A phenylalanine sat amid leucines and an isoleucine in a greasy loop of the target, a bacterial flavodoxin-like domain-containing protein. That loop, a second loop and several basic side chains formed the site for a 63-residue minibinder. All structures and outcomes described here were computed predictions, plausible but never verified by measurement.

Target sequence: MKKALVIYNSKTGKTKSFAENISNFLNENNIDAKAVSIIESKNDDVLNADYIFLGCWTSGLFLILQHPEKVWIEFANTLPDLKNKKVGLFTTYKLATGSMFRNMKKHLNGKIDDVLIEIKSRNNKLDTRNSEKILEFIK

Starting binder: SLELAMKIYRMAKALMKNYKKNLSDETFEASVDEIAAMMGPLDAADFRKDMEDYAYEVKRERQ

Predicted starting complex, target first:
Amino acid sequence: MKKALVIYNSKTGKTKSFAENISNFLNENNIDAKAVSIIESKNDDVLNADYIFLGCWTSGLFLILQHPEKVWIEFANTLPDLKNKKVGLFTTYKLATGSMFRNMKKHLNGKIDDVLIEIKSRNNKLDTRNSEKILEFIK
Amino acid sequence: SLELAMKIYRMAKALMKNYKKNLSDETFEASVDEIAAMMGPLDAADFRKDMEDYAYEVKRERQ
Repeated sequence: MKKALVIYNSKTGKTKSFAENISNFLNENNIDAKAVSIIESKNDDVLNADYIFLGCWTSGLFLILQHPEKVWIEFANTLPDLKNKKVGLFTTYKLATGSMFRNMKKHLNGKIDDVLIEIKSRNNKLDTRNSEKILEFIK
Repeated sequence: SLELAMKIYRMAKALMKNYKKNLSDETFEASVDEIAAMMGPLDAADFRKDMEDYAYEVKRERQ
């Protein structure tokens, strides 16, 4: 059974809930998945996972200044090499995501081959569009 | 600049509100083009993707 680790940084619980819904969907689709915060994450779990989802709530003042929070950036800098793993990104947002995914990828530079999936939610729900993207990603 | 970023934000927010109310798809797309022209190419690409996703959401809500 393939393993997935869904690692989130959450301010108000919205991103945590979205991460939990991603994890639940993966388990429903025969992936051994769990959601953990950046604080709970352990390098052994990261290294043992086949799929890594990394997520943070969207921070920024306007449409074009979106970025992950500093503590998420610090966590990303501490991650082990993720090359040869399937890596996905997720975020929650209000108005728009803008440069959020671009900035997340910037801070993962040198640790990943490619980000194969980017999913976003205005709330904690995993909609049909995102579910279809996850199904393609885990094939 | 911060002033330009605030102007873009106010324009985009008003556009999204008007589209949700009753603005036509054609006027929405033209306004997206106007706002995107105020940005660098990477920011414009991100903005267009956001507006495409928003339009999809609004169209689904109308059905």

Binder helix 1 lay against target F62, L63, I64 and L95, while helix 3 offered acidic side chains to target R102, K120, R122 and R129. Below, residues numbered up to 60 are the binder's, and higher numbers are the target's. Each variant was built on the best design so far, the incumbent.

The first variant combined L2V and L42F, and it was predicted to bind worse. In helix 1, the shorter valine nearly lost hold of target F62, while F42 in helix 3 rested against R102 as leucine had. Reduced cover of F62 was a plausible cause, though the swaps were not tested apart. Neither was kept.

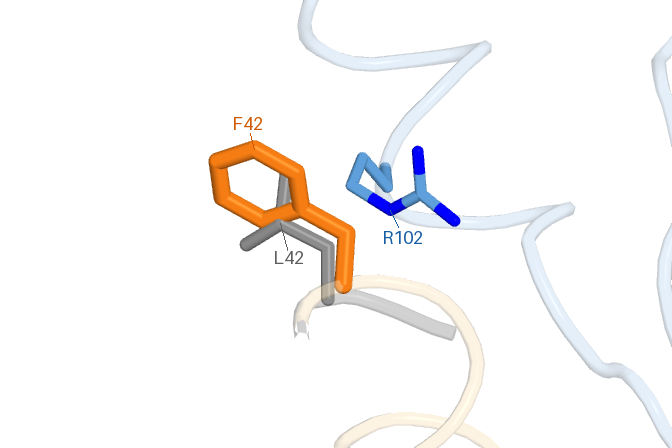
L42F beside target R102, with the old side chain gray, the new one orange and target residues blue. These views use one predicted model apiece and draw its polar contacts as dashes; only those that persist from model to model count as bonds in the text.

For the A5L and Y9T variant, predicted binding strength grew. L5 kept alanine's contacts with target F62 and I64 and also reached L65. T9 gave up tyrosine's contact with L95 but stayed against F62 and hydrogen-bonded to the L63 backbone, while binder I8 gained I64. Together, a longer hydrophobe and a short hydroxyl-bearing side chain seemed to fit the loop better. This became the incumbent.

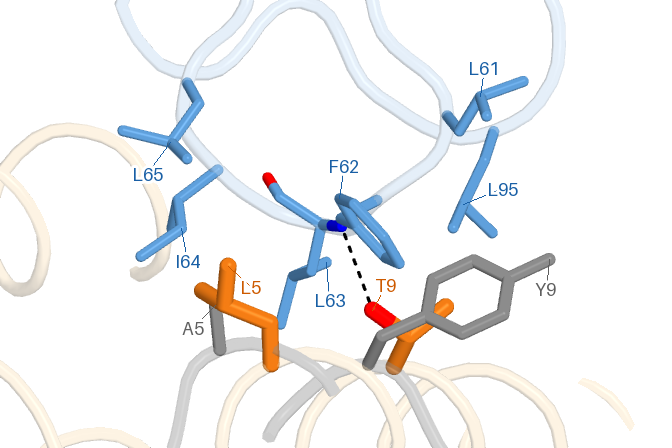
A5L and Y9T with target L61 through L65 and L95.

When the binder took on T9L and D46E, the result was a large loss of modelled binding. L9 touched target F62 and L63 but had no hydroxyl for the backbone hydrogen bond, and binder L2 and L5 slipped off F62. In helix 3, E46 preserved the R102 salt bridge and added S99, so suspicion fell mainly on T9L. The incumbent stood.

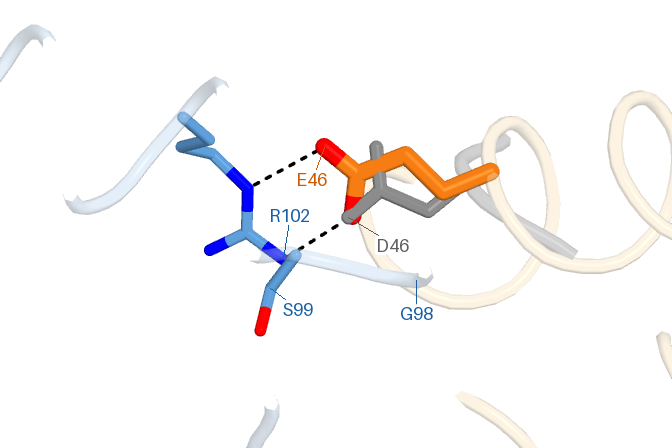
D46E with target G98, S99 and R102.

The model suggested that D43H with Y54F hindered recognition of the target. H43 still leaned on target I64 but, lacking aspartate's negative charge, lost the R102 salt bridge. Binder I8 also left L63 and I64. Position 54 only grazed R122 with either ring, making the missing charge the likelier explanation. Both swaps were dropped.

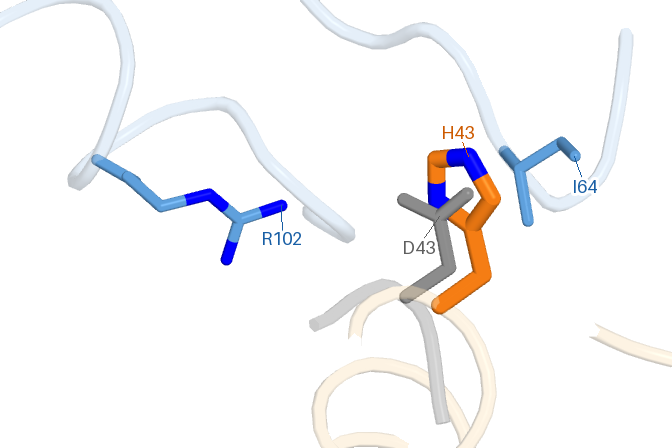
D43H with target I64 and R102.

Relative to the incumbent, L5A with E57A greatly weakened the predicted association. A5 still touched target F62, I64 and L65, although binder I8 and M39 lost I64. In helix 3, A57 surrendered both the hydrogen bond to Y93 and the salt bridge to R122. Either truncation could have contributed, and neither was retained.

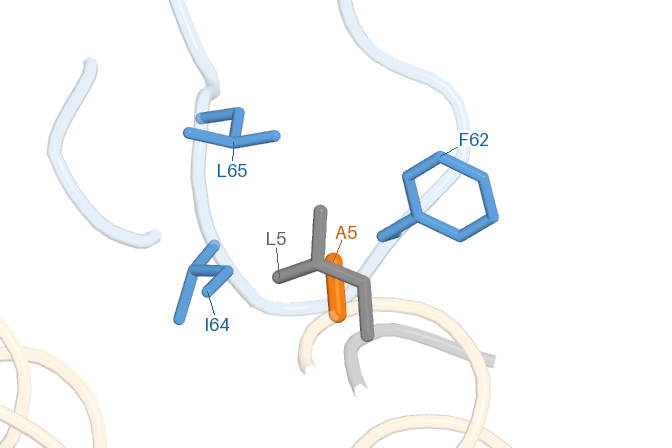
L5A with target F62, I64 and L65.

The A12W and F47V variant's engagement with the target was expected to fade. In helix 1, W12 added target L95 to its L63 contact, but in helix 3, V47 no longer reached L63, and binder M39 left I64. Bulk on one helix apparently failed to replace the ring removed from the other. The incumbent remained.

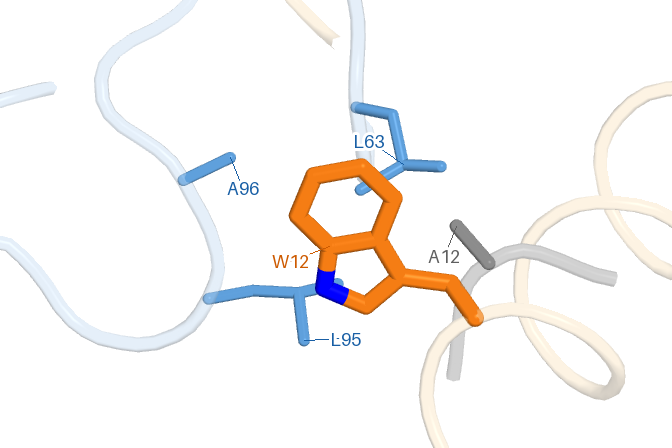
A12W with target L63, L95 and A96.

The verdict on D46E with Y56W was better predicted binding. E46 kept target G98 and the R102 salt bridge, and W56 lay against R129 as tyrosine had. The unchanged partners did not explain the gain, though a longer acid might reach arginine more comfortably and a broader ring might cover it better. Both helix 3 swaps were carried forward.

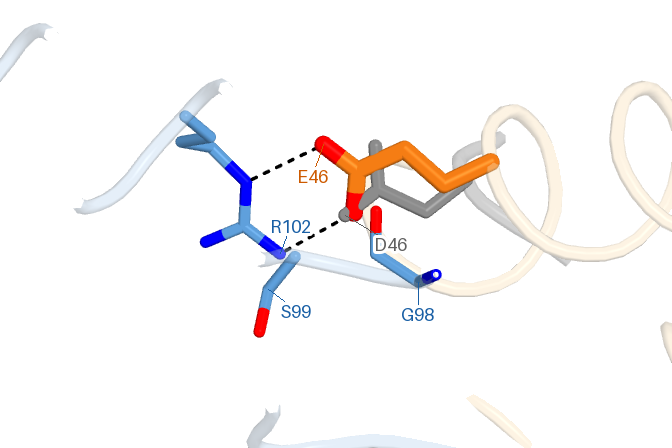
D46E beside target G98, S99 and R102.

With A12M and Y54F, computed binding strength shrank. M12 touched only target L63, as alanine had, and F54 remained at the fringe of R122. Binder M6 gained F62, but T9 lost its hydrogen bond to the L63 backbone, perhaps reflecting a shift in how helix 1 sat. The variant was set aside.

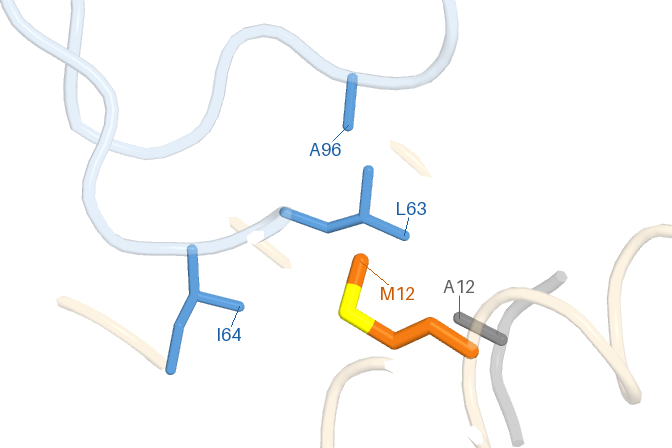
A12M with target L63, I64 and A96.

Giving the binder M16E and W56D brought a large predicted loss of binding. In helix 1, the charged E16 abandoned methionine's hydrophobic contact with target L95 and scarcely reached R122. D56 traded aromatic packing on R129 for a salt bridge. The new charge pair apparently could not repay the lost packing, and the incumbent held.

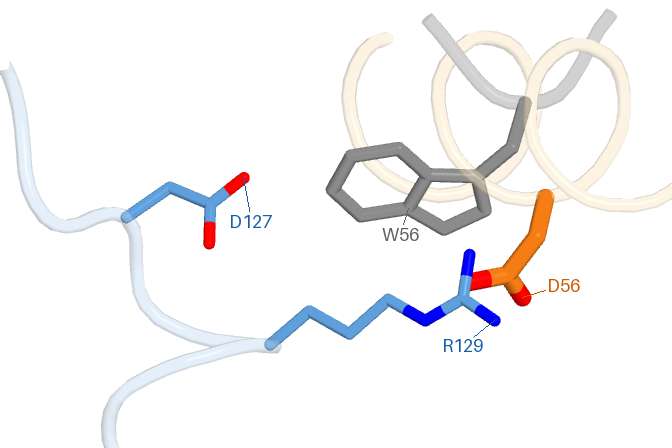
W56D with target D127 and R129.

The model indicated that L5F with L42Y severely hindered recognition. The leucines had touched the target's greasy loop and R102, respectively, but the variant could not be placed reliably on the target. Crowding by the larger rings was conceivable, with no trustworthy contacts to confirm it. Both swaps were discarded.

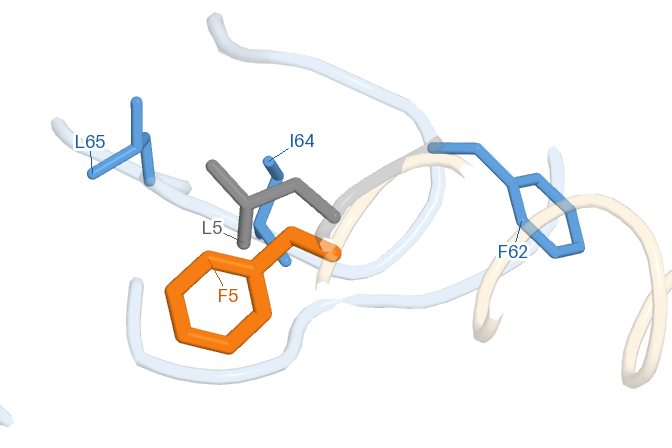
L5F with target F62, I64 and L65.

Compared with the incumbent, L42M with D53G sharply weakened the modelled association. M42 still met target R102, whereas G53 lost the salt bridges to K120 and R129. Glycine also tends to destabilize helices. Binder E57 picked up R129 and R60 hydrogen-bonded to T128, seemingly without making up the difference. Neither swap survived.

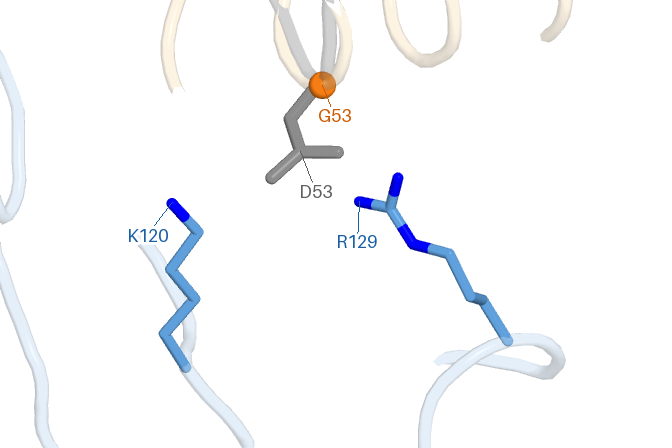
D53G with target K120 and R129.

The I8L and A12M variant's engagement was predicted to intensify. L8 kept target L63 but released I64, while M12 now spanned L63, L95 and A96, linking the two loops. Binder M39 gained L63, L5 let go of L65, and the T9 hydrogen bond persisted. Since A12M had fared worse alongside Y54F, its value probably depended on its company, with L8 perhaps making room one helical turn away. This became the incumbent.

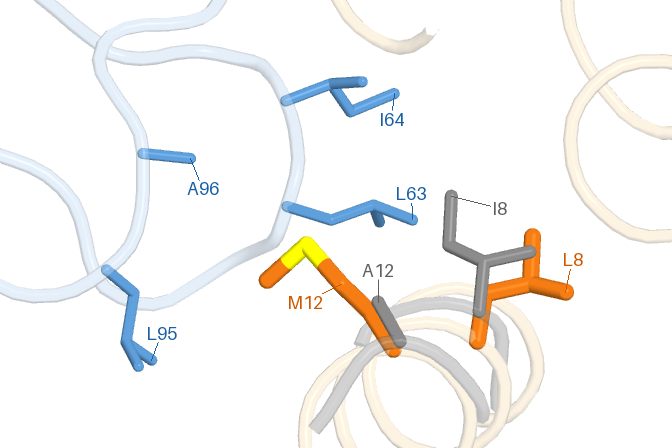
I8L and A12M with target L63, I64, L95 and A96.

As for L8I with F47I, that variant was predicted to bind far worse. Both isoleucines still touched target L63, but the surroundings loosened: T9 lost its hydrogen bond, M12 lost A96 and M39 lost L63. Side-chain shape seemed to matter here beyond simple greasiness. The incumbent kept L8 and F47.

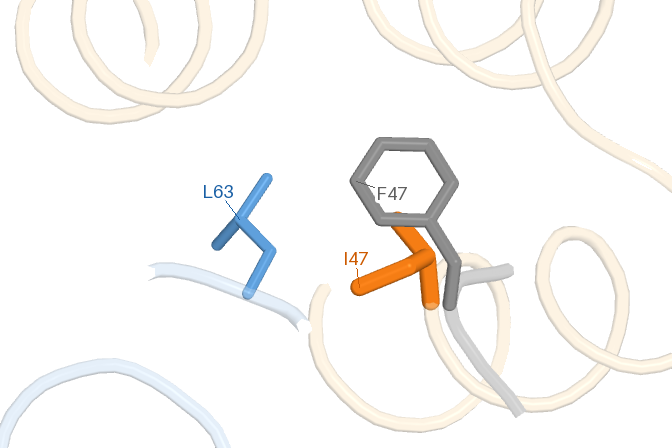
F47I with target L63.

For M6L with D50N, predicted binding strength fell steeply. L6 settled against target F62, which methionine had only brushed. In helix 3, N50 retained A96 and its hydrogen bonding to T97, but lost the G98 backbone bond and exchanged the K120 salt bridge for a hydrogen bond. Because asparagine is nearly aspartate's size, this pointed to a need for the carboxylate itself. The pair was rejected.

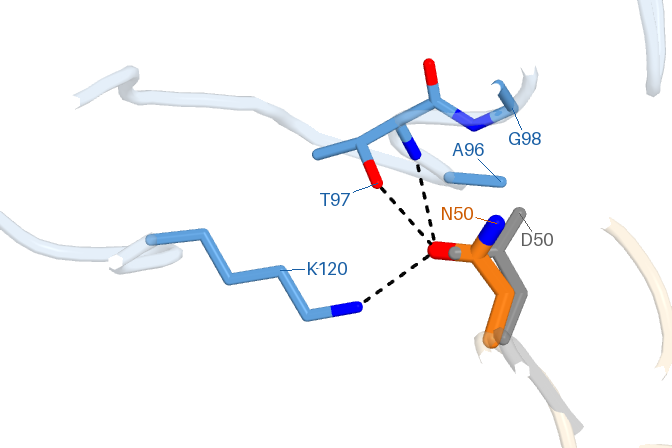
D50N with target A96, T97, G98 and K120.

Once the binder took on D43M and R60N, the result was a large loss of computed binding. M43 gave up target I64 and the R102 salt bridge, hardly reaching L63 instead. The T9 hydrogen bond and M39's contacts with L63 and I64 also vanished. Position 60 had no stable partner before or after, which again implicated the loss of D43. The incumbent was unchanged.

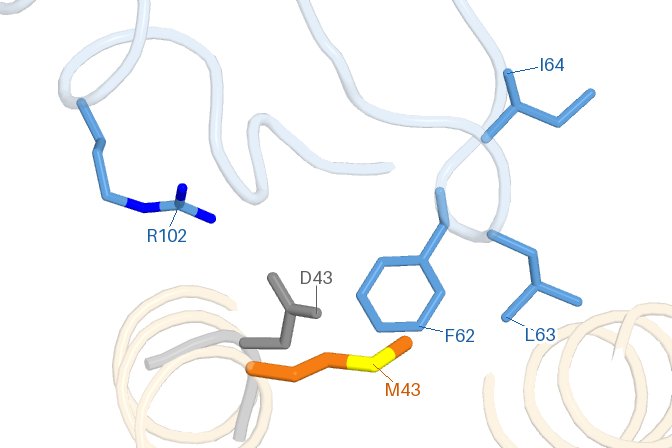
D43M with target F62, L63, I64 and R102.

The model suggested that L5F with D53T strongly hindered recognition. F5 touched target F62 and I64 just as leucine had. Neutral T53 stayed against K120 but lost the salt bridges to K120 and R129, and binder E57 lost its bond to Y93. A new bridge from binder E52 to R129 did not rescue the variant. Lost charge, added bulk or both could have been responsible, and neither swap was kept.

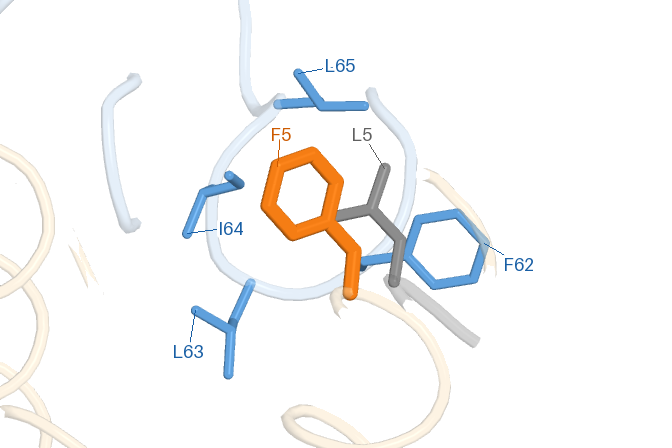
L5F with target F62, L63, I64 and L65.

Relative to the incumbent, L5A with E46D greatly weakened the predicted association. A5 still met target F62 and I64 and even added L65, while D46 retained G98 and the R102 salt bridge. Binder E57 lost its packing against R122, but the contacts hardly explained so large a drop. The shorter side chains may have fitted less snugly, and both reversions were dropped.

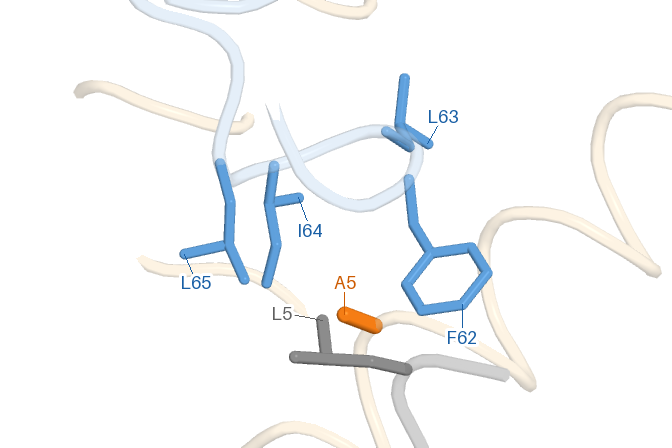
L5A with target F62, L63, I64 and L65.

The best design overall carried A5L, I8L, Y9T, A12M, D46E and Y56W. It had a confidently modelled interface and was predicted to bind far better than the starting binder.

Final binder: SLELLMKLTRMMKALMKNYKKNLSDETFEASVDEIAAMMGPLDAAEFRKDMEDYAWEVKRERQ

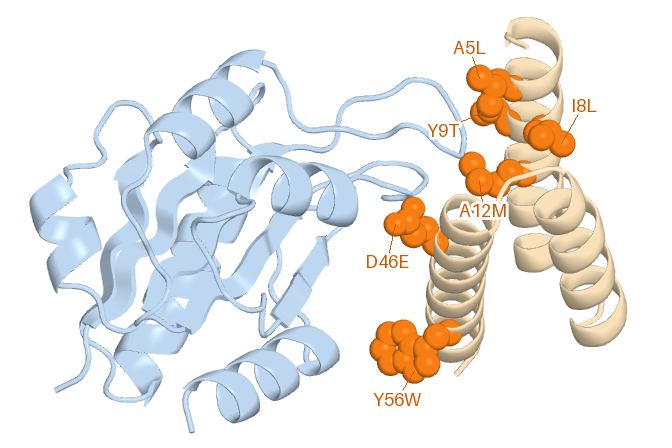
The whole final complex, with the target pale blue, the binder pale orange and side chains that differ from the start as orange spheres.

Against the target's hydrophobic loops, the predictions favored closely fitted nonpolar side chains: binder L2 and L5 on F62, and L8, M12, M39 and F47 around L63, with M12 extending to L95 and A96. Among them, T9 supplied a small polar link to the L63 backbone.

Against the basic patch, they favored acids: binder D43 and E46 for R102, D50 for K120 and the T97 and G98 backbone, D53 for K120 and R129, and E57 for R122 and Y93. An aromatic W56 suited R129. Because swaps came in pairs, these individual roles remained inferences. The predictions argued against neutralizing those acids, removing the T9 hydroxyl, shrinking F47, replacing L5 with alanine or phenylalanine, or trading the packing at positions 16 and 56 for extra negative charge.